The target is glutathione S-transferase GST-6.0 from Pseudomonadota.

Target sequence: MKLFYKPGACSMAAHILLNEAGAPYLLEKVDTEQGTTETGVSYLTTNPRGYVPALRLDDGAVLTENVAILHWIGEQFPELAPEFNEQPLLRFRQLELLSFLSSELHKAFSPYFSGKTFAEAEQAVIRSRLDAKLGQFNDLLAQGQSYLIADAFSVADAYAFVILNWTNFIGVPLDAWPETKAYVARIAARPSTRKTLQEEGLAA

Starting minibinder sequence: MANFDFSKFSPEERERMEALYEKYYAAAKAAGEPFIMSQYITENGTPEDVKEGAQLFVKYYFGGSDADSFERQ

Co-folded model of the target and the binder:
Amino acid sequence: MKLFYKPGACSMAAHILLNEAGAPYLLEKVDTEQGTTETGVSYLTTNPRGYVPALRLDDGAVLTENVAILHWIGEQFPELAPEFNEQPLLRFRQLELLSFLSSELHKAFSPYFSGKTFAEAEQAVIRSRLDAKLGQFNDLLAQGQSYLIADAFSVADAYAFVILNWTNFIGVPLDAWPETKAYVARIAARPSTRKTLQEEGLAA
Amino acid sequence: MANFDFSKFSPEERERMEALYEKYYAAAKAAGEPFIMSQYITENGTPEDVKEGAQLFVKYYFGGSDADSFERQ
Repeated sequence: MKLFYKPGACSMAAHILLNEAGAPYLLEKVDTEQGTTETGVSYLTTNPRGYVPALRLDDGAVLTENVAILHWIGEQFPELAPEFNEQPLLRFRQLELLSFLSSELHKAFSPYFSGKTFAEAEQAVIRSRLDAKLGQFNDLLAQGQSYLIADAFSVADAYAFVILNWTNFIGVPLDAWPETKAYVARIAARPSTRKTLQEEGLAA
Repeated sequence: MANFDFSKFSPEERERMEALYEKYYAAAKAAGEPFIMSQYITENGTPEDVKEGAQLFVKYYFGGSDADSFERQ
């Protein structure tokens, strides 16, 4: 398998999961601005929409869209979340969380990565909307859970970590959401996450 | 120092990024703390350094926006 990625982007969730699984895989960095890969190839021949992640499978098929890729990895490596084998509803709780993460929490960061300059009043509205989504996420941990589903690390936690780590790139501290702050630190300390951050050039 | 790829940075932006790295790496080392630059500055930086760091990190890591995975995942 080959993962096409951009350092720190949502593609890092798949990278974390492949390291958690101990799966054999290759990495190829994408310059999404130029539409090229680090080997100088046009990325549009791999994914016509130009987005990361894309996952090339061993048979040559290419999966696109982060939620689909993450779900596929969870299905290929059921040892990542053995609790799901005994409780079929947990797969649908995973889809529920992946939907919230992709459509709501992830999207709350879009203004910060748009390249646009906003007036101060607009910045306040943008921050208030992000704060509301961070609060909704924090409520998922309000009962003292260590992880989102069945109190065990799974696919949704990898994606949540990557999104929440963007607060560090935009300078938004998590002090107002202590359960979320502790959660991010917990996932950051996992060996697979540490390895991924180093391989993507985000940690020493 | 980390092996940053400054190919898309101006000389001024590179100098600002390197200055922030050196300042906070030295502080983290003196405190015996682990160093992930973006996280360390967000949690420990002055308001001015947090704001400057955020501008540089967004450009360095996420520069393009229209084809960016952040908006279309």

Every structure and binding outcome here is computed, and none has been measured.

The first variant is Glu52Asp/Glu71Phe. The binder's Glu52, in helix 3, has no steady target contact, while Glu71, in the C-terminal loop, lies against the target's Ser110 and makes a backbone hydrogen bond to Lys107. The predicted verdict is neutral, and the starting design stays. Phe71 packs against the target's His106, Phe109, Ser110, Phe113 and Trp166, but losses elsewhere, including the salt bridge from binder Lys8 to target Asp31, may offset this.

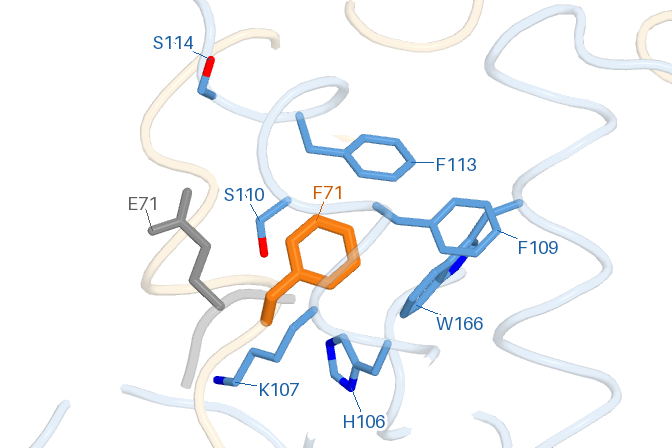
Glu71Phe near the target's His106, Phe113 and Trp166, with the old side chain gray, the new one orange and target residues blue. Throughout, dashed lines are the polar contacts of just the one model drawn; the description keeps to bonds found in a majority of the models.

Tyr61Glu/Asp68Ser replaces a helix 3 tyrosine resting on the target's Phe169 and Leu202, and a loop aspartate paired with its Lys6. The binder is now predicted to bind less readily. Glu61 keeps both neighbors, while Ser68 has no lasting contact. Placing a charge against nonpolar side chains and losing a salt bridge are both plausible costs.

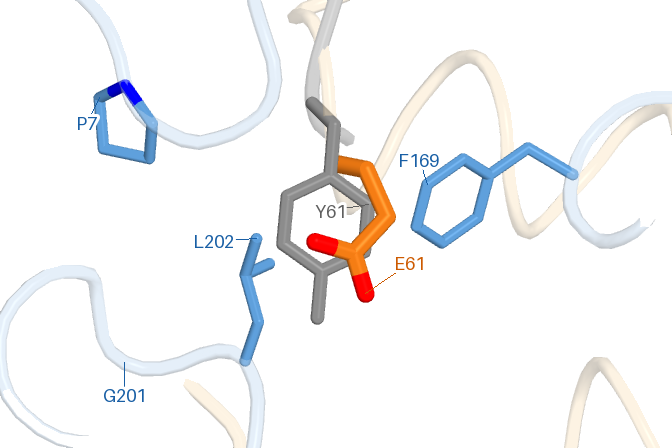
Tyr61Glu beside the target's Phe169 and Leu202.

In Ser38Tyr/Val58Ala, the original serine in helix 2 sits against the target's Asn168 and Phe169, and the valine in helix 3 against its Phe113. Predicted binding is much worse. No reliable pose emerges, so the cause is uncertain: tyrosine may be too large for its site, or alanine too small to cover Phe113.

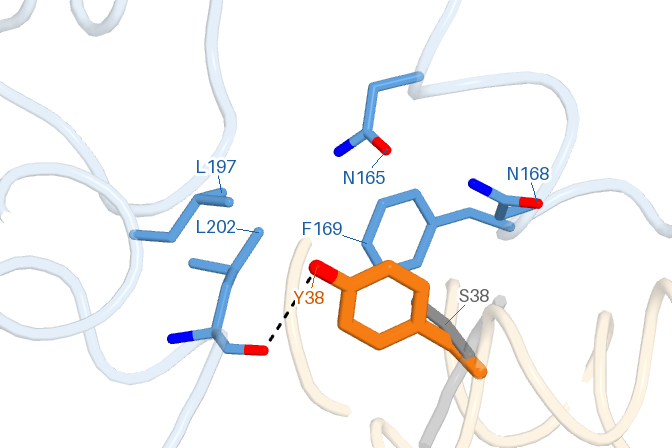
Ser38Tyr beside the target's Asn168 and Phe169.

Phe35Leu/Glu71Ser changes a loop phenylalanine with no steady target contact and the glutamate next to the target's Lys107 and Ser110. It leaves the modelled hold on the target tighter and becomes the best design so far. Leu35 packs on the target's terminal Ala204 and forms a backbone-to-backbone hydrogen bond with it, while Ser71 only grazes Tyr51 and His106. The binder's Glu33 also pairs with target Arg194, and its Pro34 meets Ala188. This new anchoring may explain the gain, though neither substitution can be credited alone.

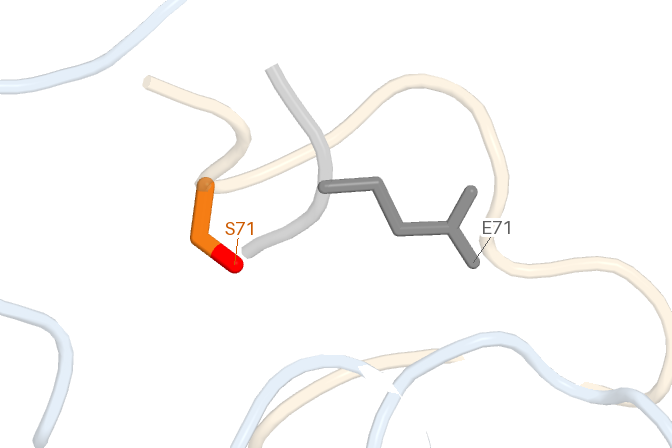
Glu71Ser, with the old binder laid onto the new pose and no target residue near enough to draw.

Thr42Tyr/Ser71Tyr is made on this new design. The binder's Thr42, in helix 2, hydrogen-bonds to the backbone of the target's Asn168 and nestles against Gly171, Val172 and Pro173, while Ser71 makes only light contact. The pair severely compromises predicted affinity, and the binder finds no dependable pose. Position 71 accepted a ring earlier, so crowding at position 42 is the likelier cause.

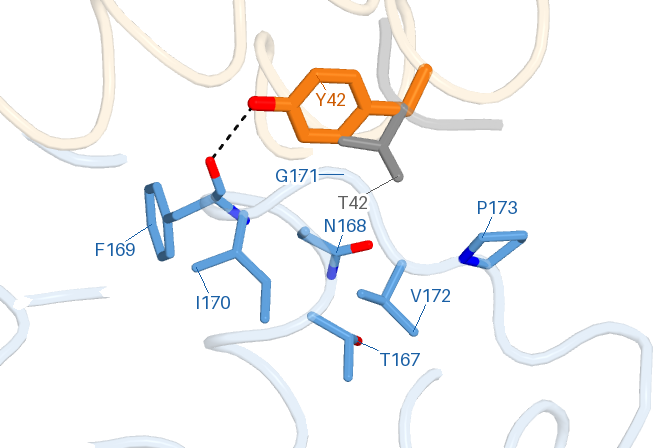
Thr42Tyr against the target's stretch from Thr167 to Pro173.

Thr42Val/Ser71Gly alters the same snug threonine and lightly engaged serine. The computed verdict is neutral, so the variant is not kept. Valine retains threonine's packing without its hydrogen bond, and Gly71 just brushes the target's Tyr51. Shape probably matters more than the hydroxyl at position 42.

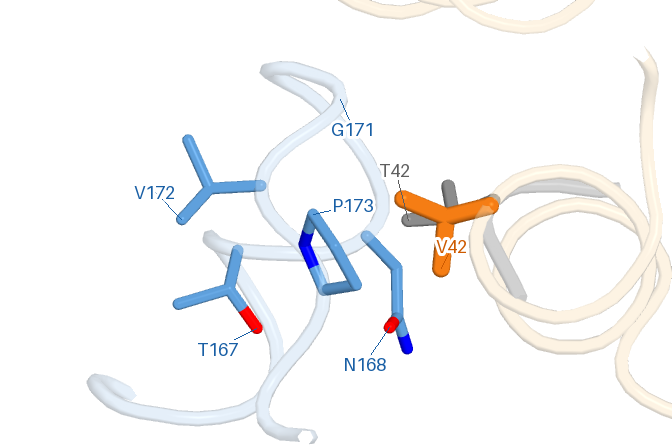
Thr42Val beside the target's Asn168, Gly171, Val172 and Pro173.

Lys8Arg/Ala67Val changes two binder loop residues: a lysine salt-bridged to the target's Asp31 and Glu33, and an alanine at the edge of its Phe113. This binder is expected to bind less readily. Arg8 keeps both salt bridges and Val67 packs on the target's Phe113 and Ser114, so the contacts do not explain the loss.

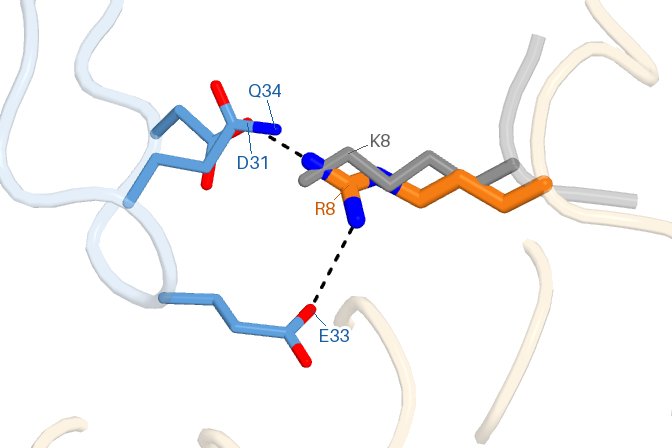
Lys8Arg near the target's Asp31, Glu33 and Gln34.

In Phe62Tyr/Arg72Trp, the loop phenylalanine starts out against the target's Gly8, Ala9, Phe113, Trp166 and Phe169, and the arginine against its Tyr51. Predicted binding is steady, and the best design so far stands. Tyr62 hydrogen-bonds to the target's Trp166 and Gly8 backbone, Trp72 moves to Ser102, and binder Ser38 loses touch with Phe169. The gains and losses may cancel.

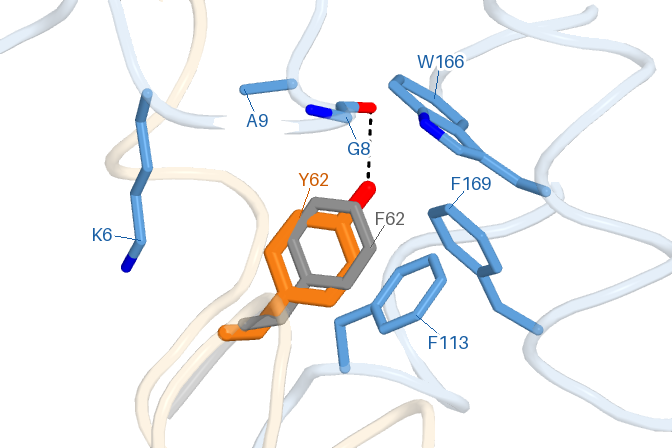
Phe62Tyr among the target's Gly8, Phe113, Trp166 and Phe169.

Pro34Glu/Glu43Gln replaces a loop proline lying on the target's Ala188 and a helix 2 glutamate that scarcely reaches its Lys181. It leaves the predicted hold looser. Glu34 pairs with the target's Arg194, but the binder's Glu33 loses that partner, Leu35 loses its hydrogen bond to Ala204, and Lys8 parts from Asp31. Gln43 only skims target Asn168. Without proline's stiffness, the loop may settle less favorably despite new contacts at binder positions 36 and 38.

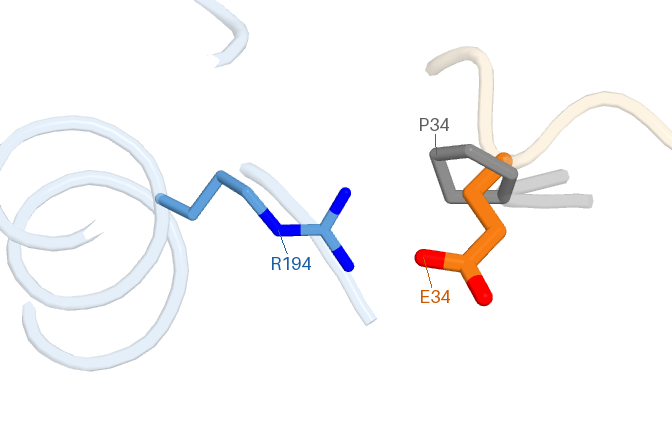
Pro34Glu near the target's Arg194, with the old binder laid onto the new pose.

Glu43Ala/Gly63Ser changes two binder residues in marginal contact, with the target's Lys181 and Glu33 respectively. The pair sharply compromises predicted affinity. Ala43 has no steady contact, Ser63 grazes the target's Lys6, and the binder's Lys8, Pro34 and Ser38 each lose a partner while Ile36 and Phe70 gain one. These shifts do not readily account for so large a drop.

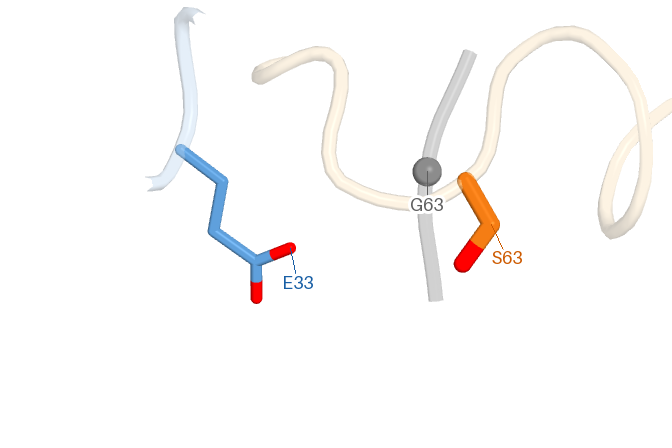
Gly63Ser near the target's Glu33.

Gln39His/Tyr61Phe alters a helix 2 glutamine resting on the target's Asn168 and the tyrosine on its Phe169 and Leu202. The predicted verdict is a large loss. Both new residues keep that packing, and His39 adds a hydrogen bond to Asn168. The binder's Glu43 pairs with target Lys181 but also nears the like-charged Asp175. That repulsion or the missing tyrosine hydroxyl could contribute, but the contacts give no clear explanation.

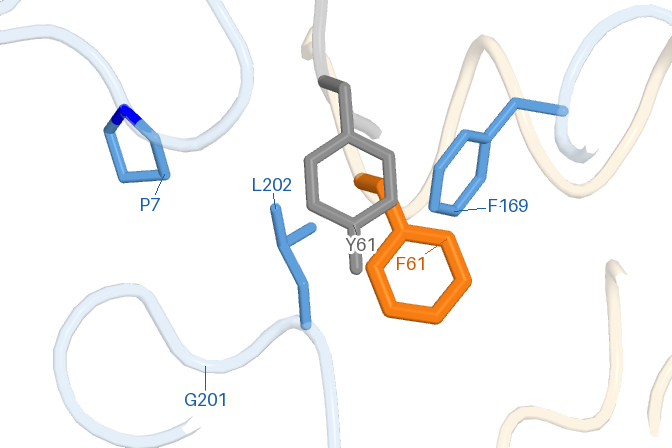
Tyr61Phe beside the target's Phe169 and Leu202.

Thr42Arg/Ser71Gly returns to the threonine tucked against the target's Asn168 and Pro173, and the serine skimming its Tyr51 and His106. The binder is predicted to bind far less readily, with no convincing pose. This variant differs from the neutral Thr42Val/Ser71Gly only at position 42, which singles out the arginine. Its long, charged side chain probably cannot fit there.

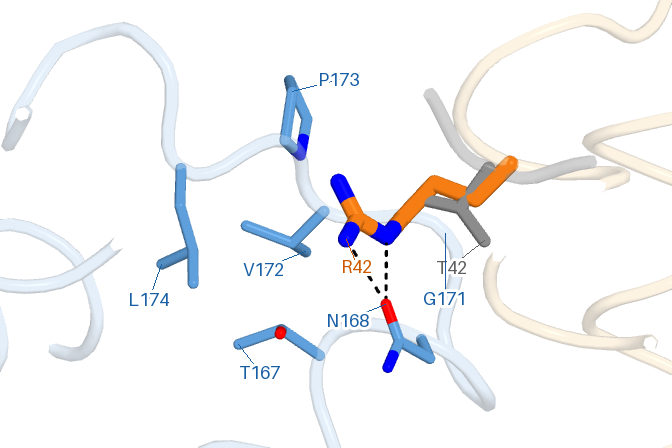
Thr42Arg beside the target's Asn168, Gly171, Val172 and Pro173.

Glu43Pro/Tyr61Leu replaces the glutamate at the fringe of the target's Lys181 and the tyrosine on its Phe169 and Leu202. Computed binding worsens. Leu61 keeps those neighbors and Pro43 grazes the target's Pro173 and Asp175, while binder Leu35 shifts its packing from Ala204 to Arg194 and Leu197. Proline may distort helix 2, and leucine may fill the tyrosine's site less well.

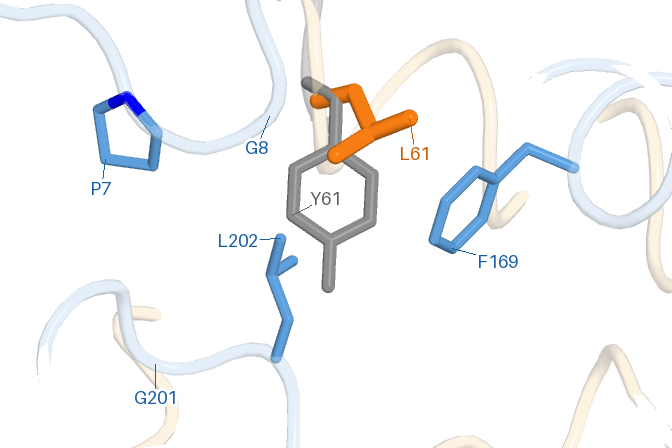
Tyr61Leu beside the target's Pro7, Phe169 and Leu202.

Leu35Ile/Phe62Gly changes the leucine bound to the target's Ala204 and the phenylalanine packed among its Gly8, Ala9, Phe113, Trp166 and Phe169. It leaves the predicted hold tighter and is carried forward as the best design so far. Ile35 preserves the Ala204 contacts, and Gly62 makes little contact. The binder's Phe70 now also reaches the target's Gly8 and Phe169, suggesting that it takes over space the other ring vacates. The two substitutions' shares of the gain are unknown.

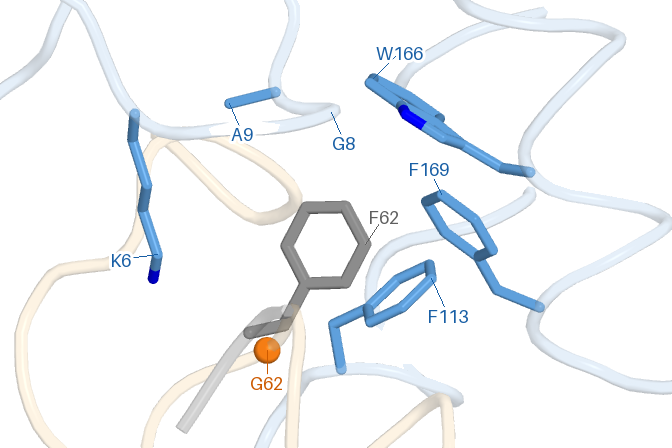
Phe62Gly near the target's Gly8, Phe113, Trp166 and Phe169.

In Glu33Asn/Tyr61Met, the binder's original glutamate pairs with the target's Arg194, and the tyrosine packs on its Phe169 and Leu202 with a backbone hydrogen bond to Lys6. The pair compromises predicted affinity. Asn33 cannot form the salt bridge. Met61 shifts from Leu202 toward the target's Pro7, Gly8 and Phe113, while binder Phe70 loses Phe169 and Val58 loses Ile170. Either the lost charge pair or the disturbed packing could be responsible.

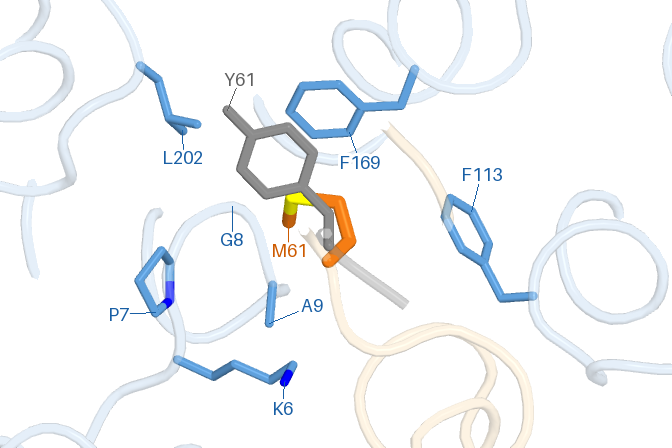
Tyr61Met among the target's Pro7, Gly8, Phe113, Phe169 and Leu202.

Val50Lys/Gly63Ala replaces a helix 3 valine lying on the target's Gly171 and a loop glycine that brushes its Lys6, Glu33 and Phe113. The predicted verdict is neutral, and the variant is not adopted. Lys50 has no steady contact, Ala63 stays peripheral, and binder Pro34 picks up target Ala188. The valine's contact therefore seems dispensable.

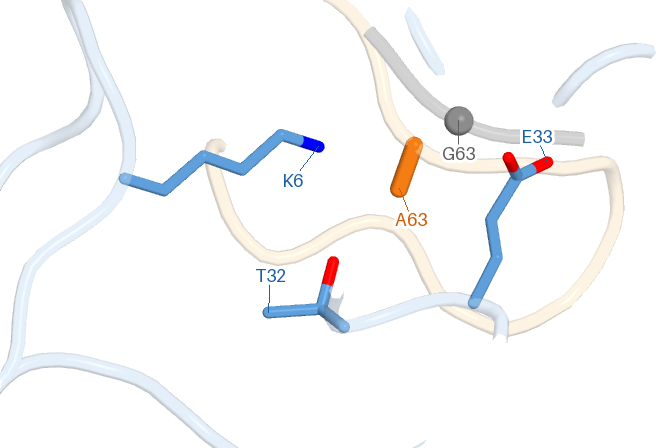
Gly63Ala near the target's Lys6, Thr32 and Glu33.

The best design overall is Phe35Ile/Phe62Gly/Glu71Ser relative to the start. It is predicted to bind far better than the starting design, with a confidently modelled interface.

Final sequence: MANFDFSKFSPEERERMEALYEKYYAAAKAAGEPIIMSQYITENGTPEDVKEGAQLFVKYYGGGSDADSFSRQ

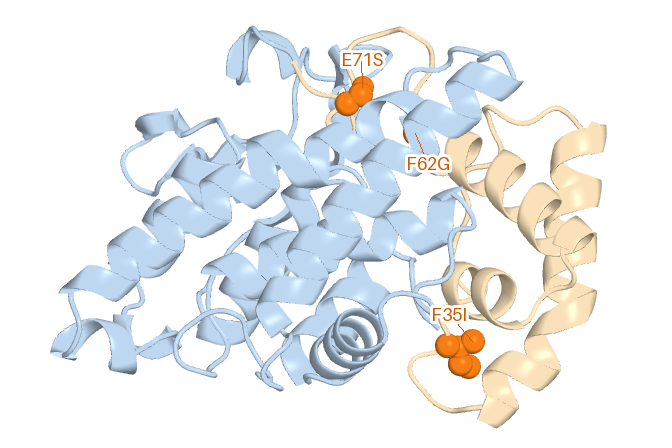
The final complex, with the target pale blue, the binder pale orange and side chains that differ from the start as orange spheres.

The predictions favor a binder that covers the target's nonpolar surface around Phe113, Trp166, Phe169 and Ile170. Binder Ala54, Phe57, Val58 and Tyr61 do this from helix 3, and Phe70 from the loop. A second ring at position 62 appears unnecessary. Tyrosine is the safest choice at position 61, since every variant replacing it fares worse, although each also carries another substitution.

Against the target's Asn168 to Pro173, the predictions favor compact side chains on helix 2: threonine or valine at position 42 and probably serine at position 38. At the edges, the best design places an aliphatic residue at position 35 against target Ala204, and pairs binder Glu33, Lys8 and Asp68 with target Arg194, Glu33 and Lys6 respectively. Binder positions 50, 52, 71 and 72 look more tolerant.

The models argue against bulky residues at position 42 and, less certainly, against enlarging Ser38, replacing Pro34 or Glu43, or breaking the salt bridges. Extra contacts alone are a poor guide, since several variants add them with no predicted gain.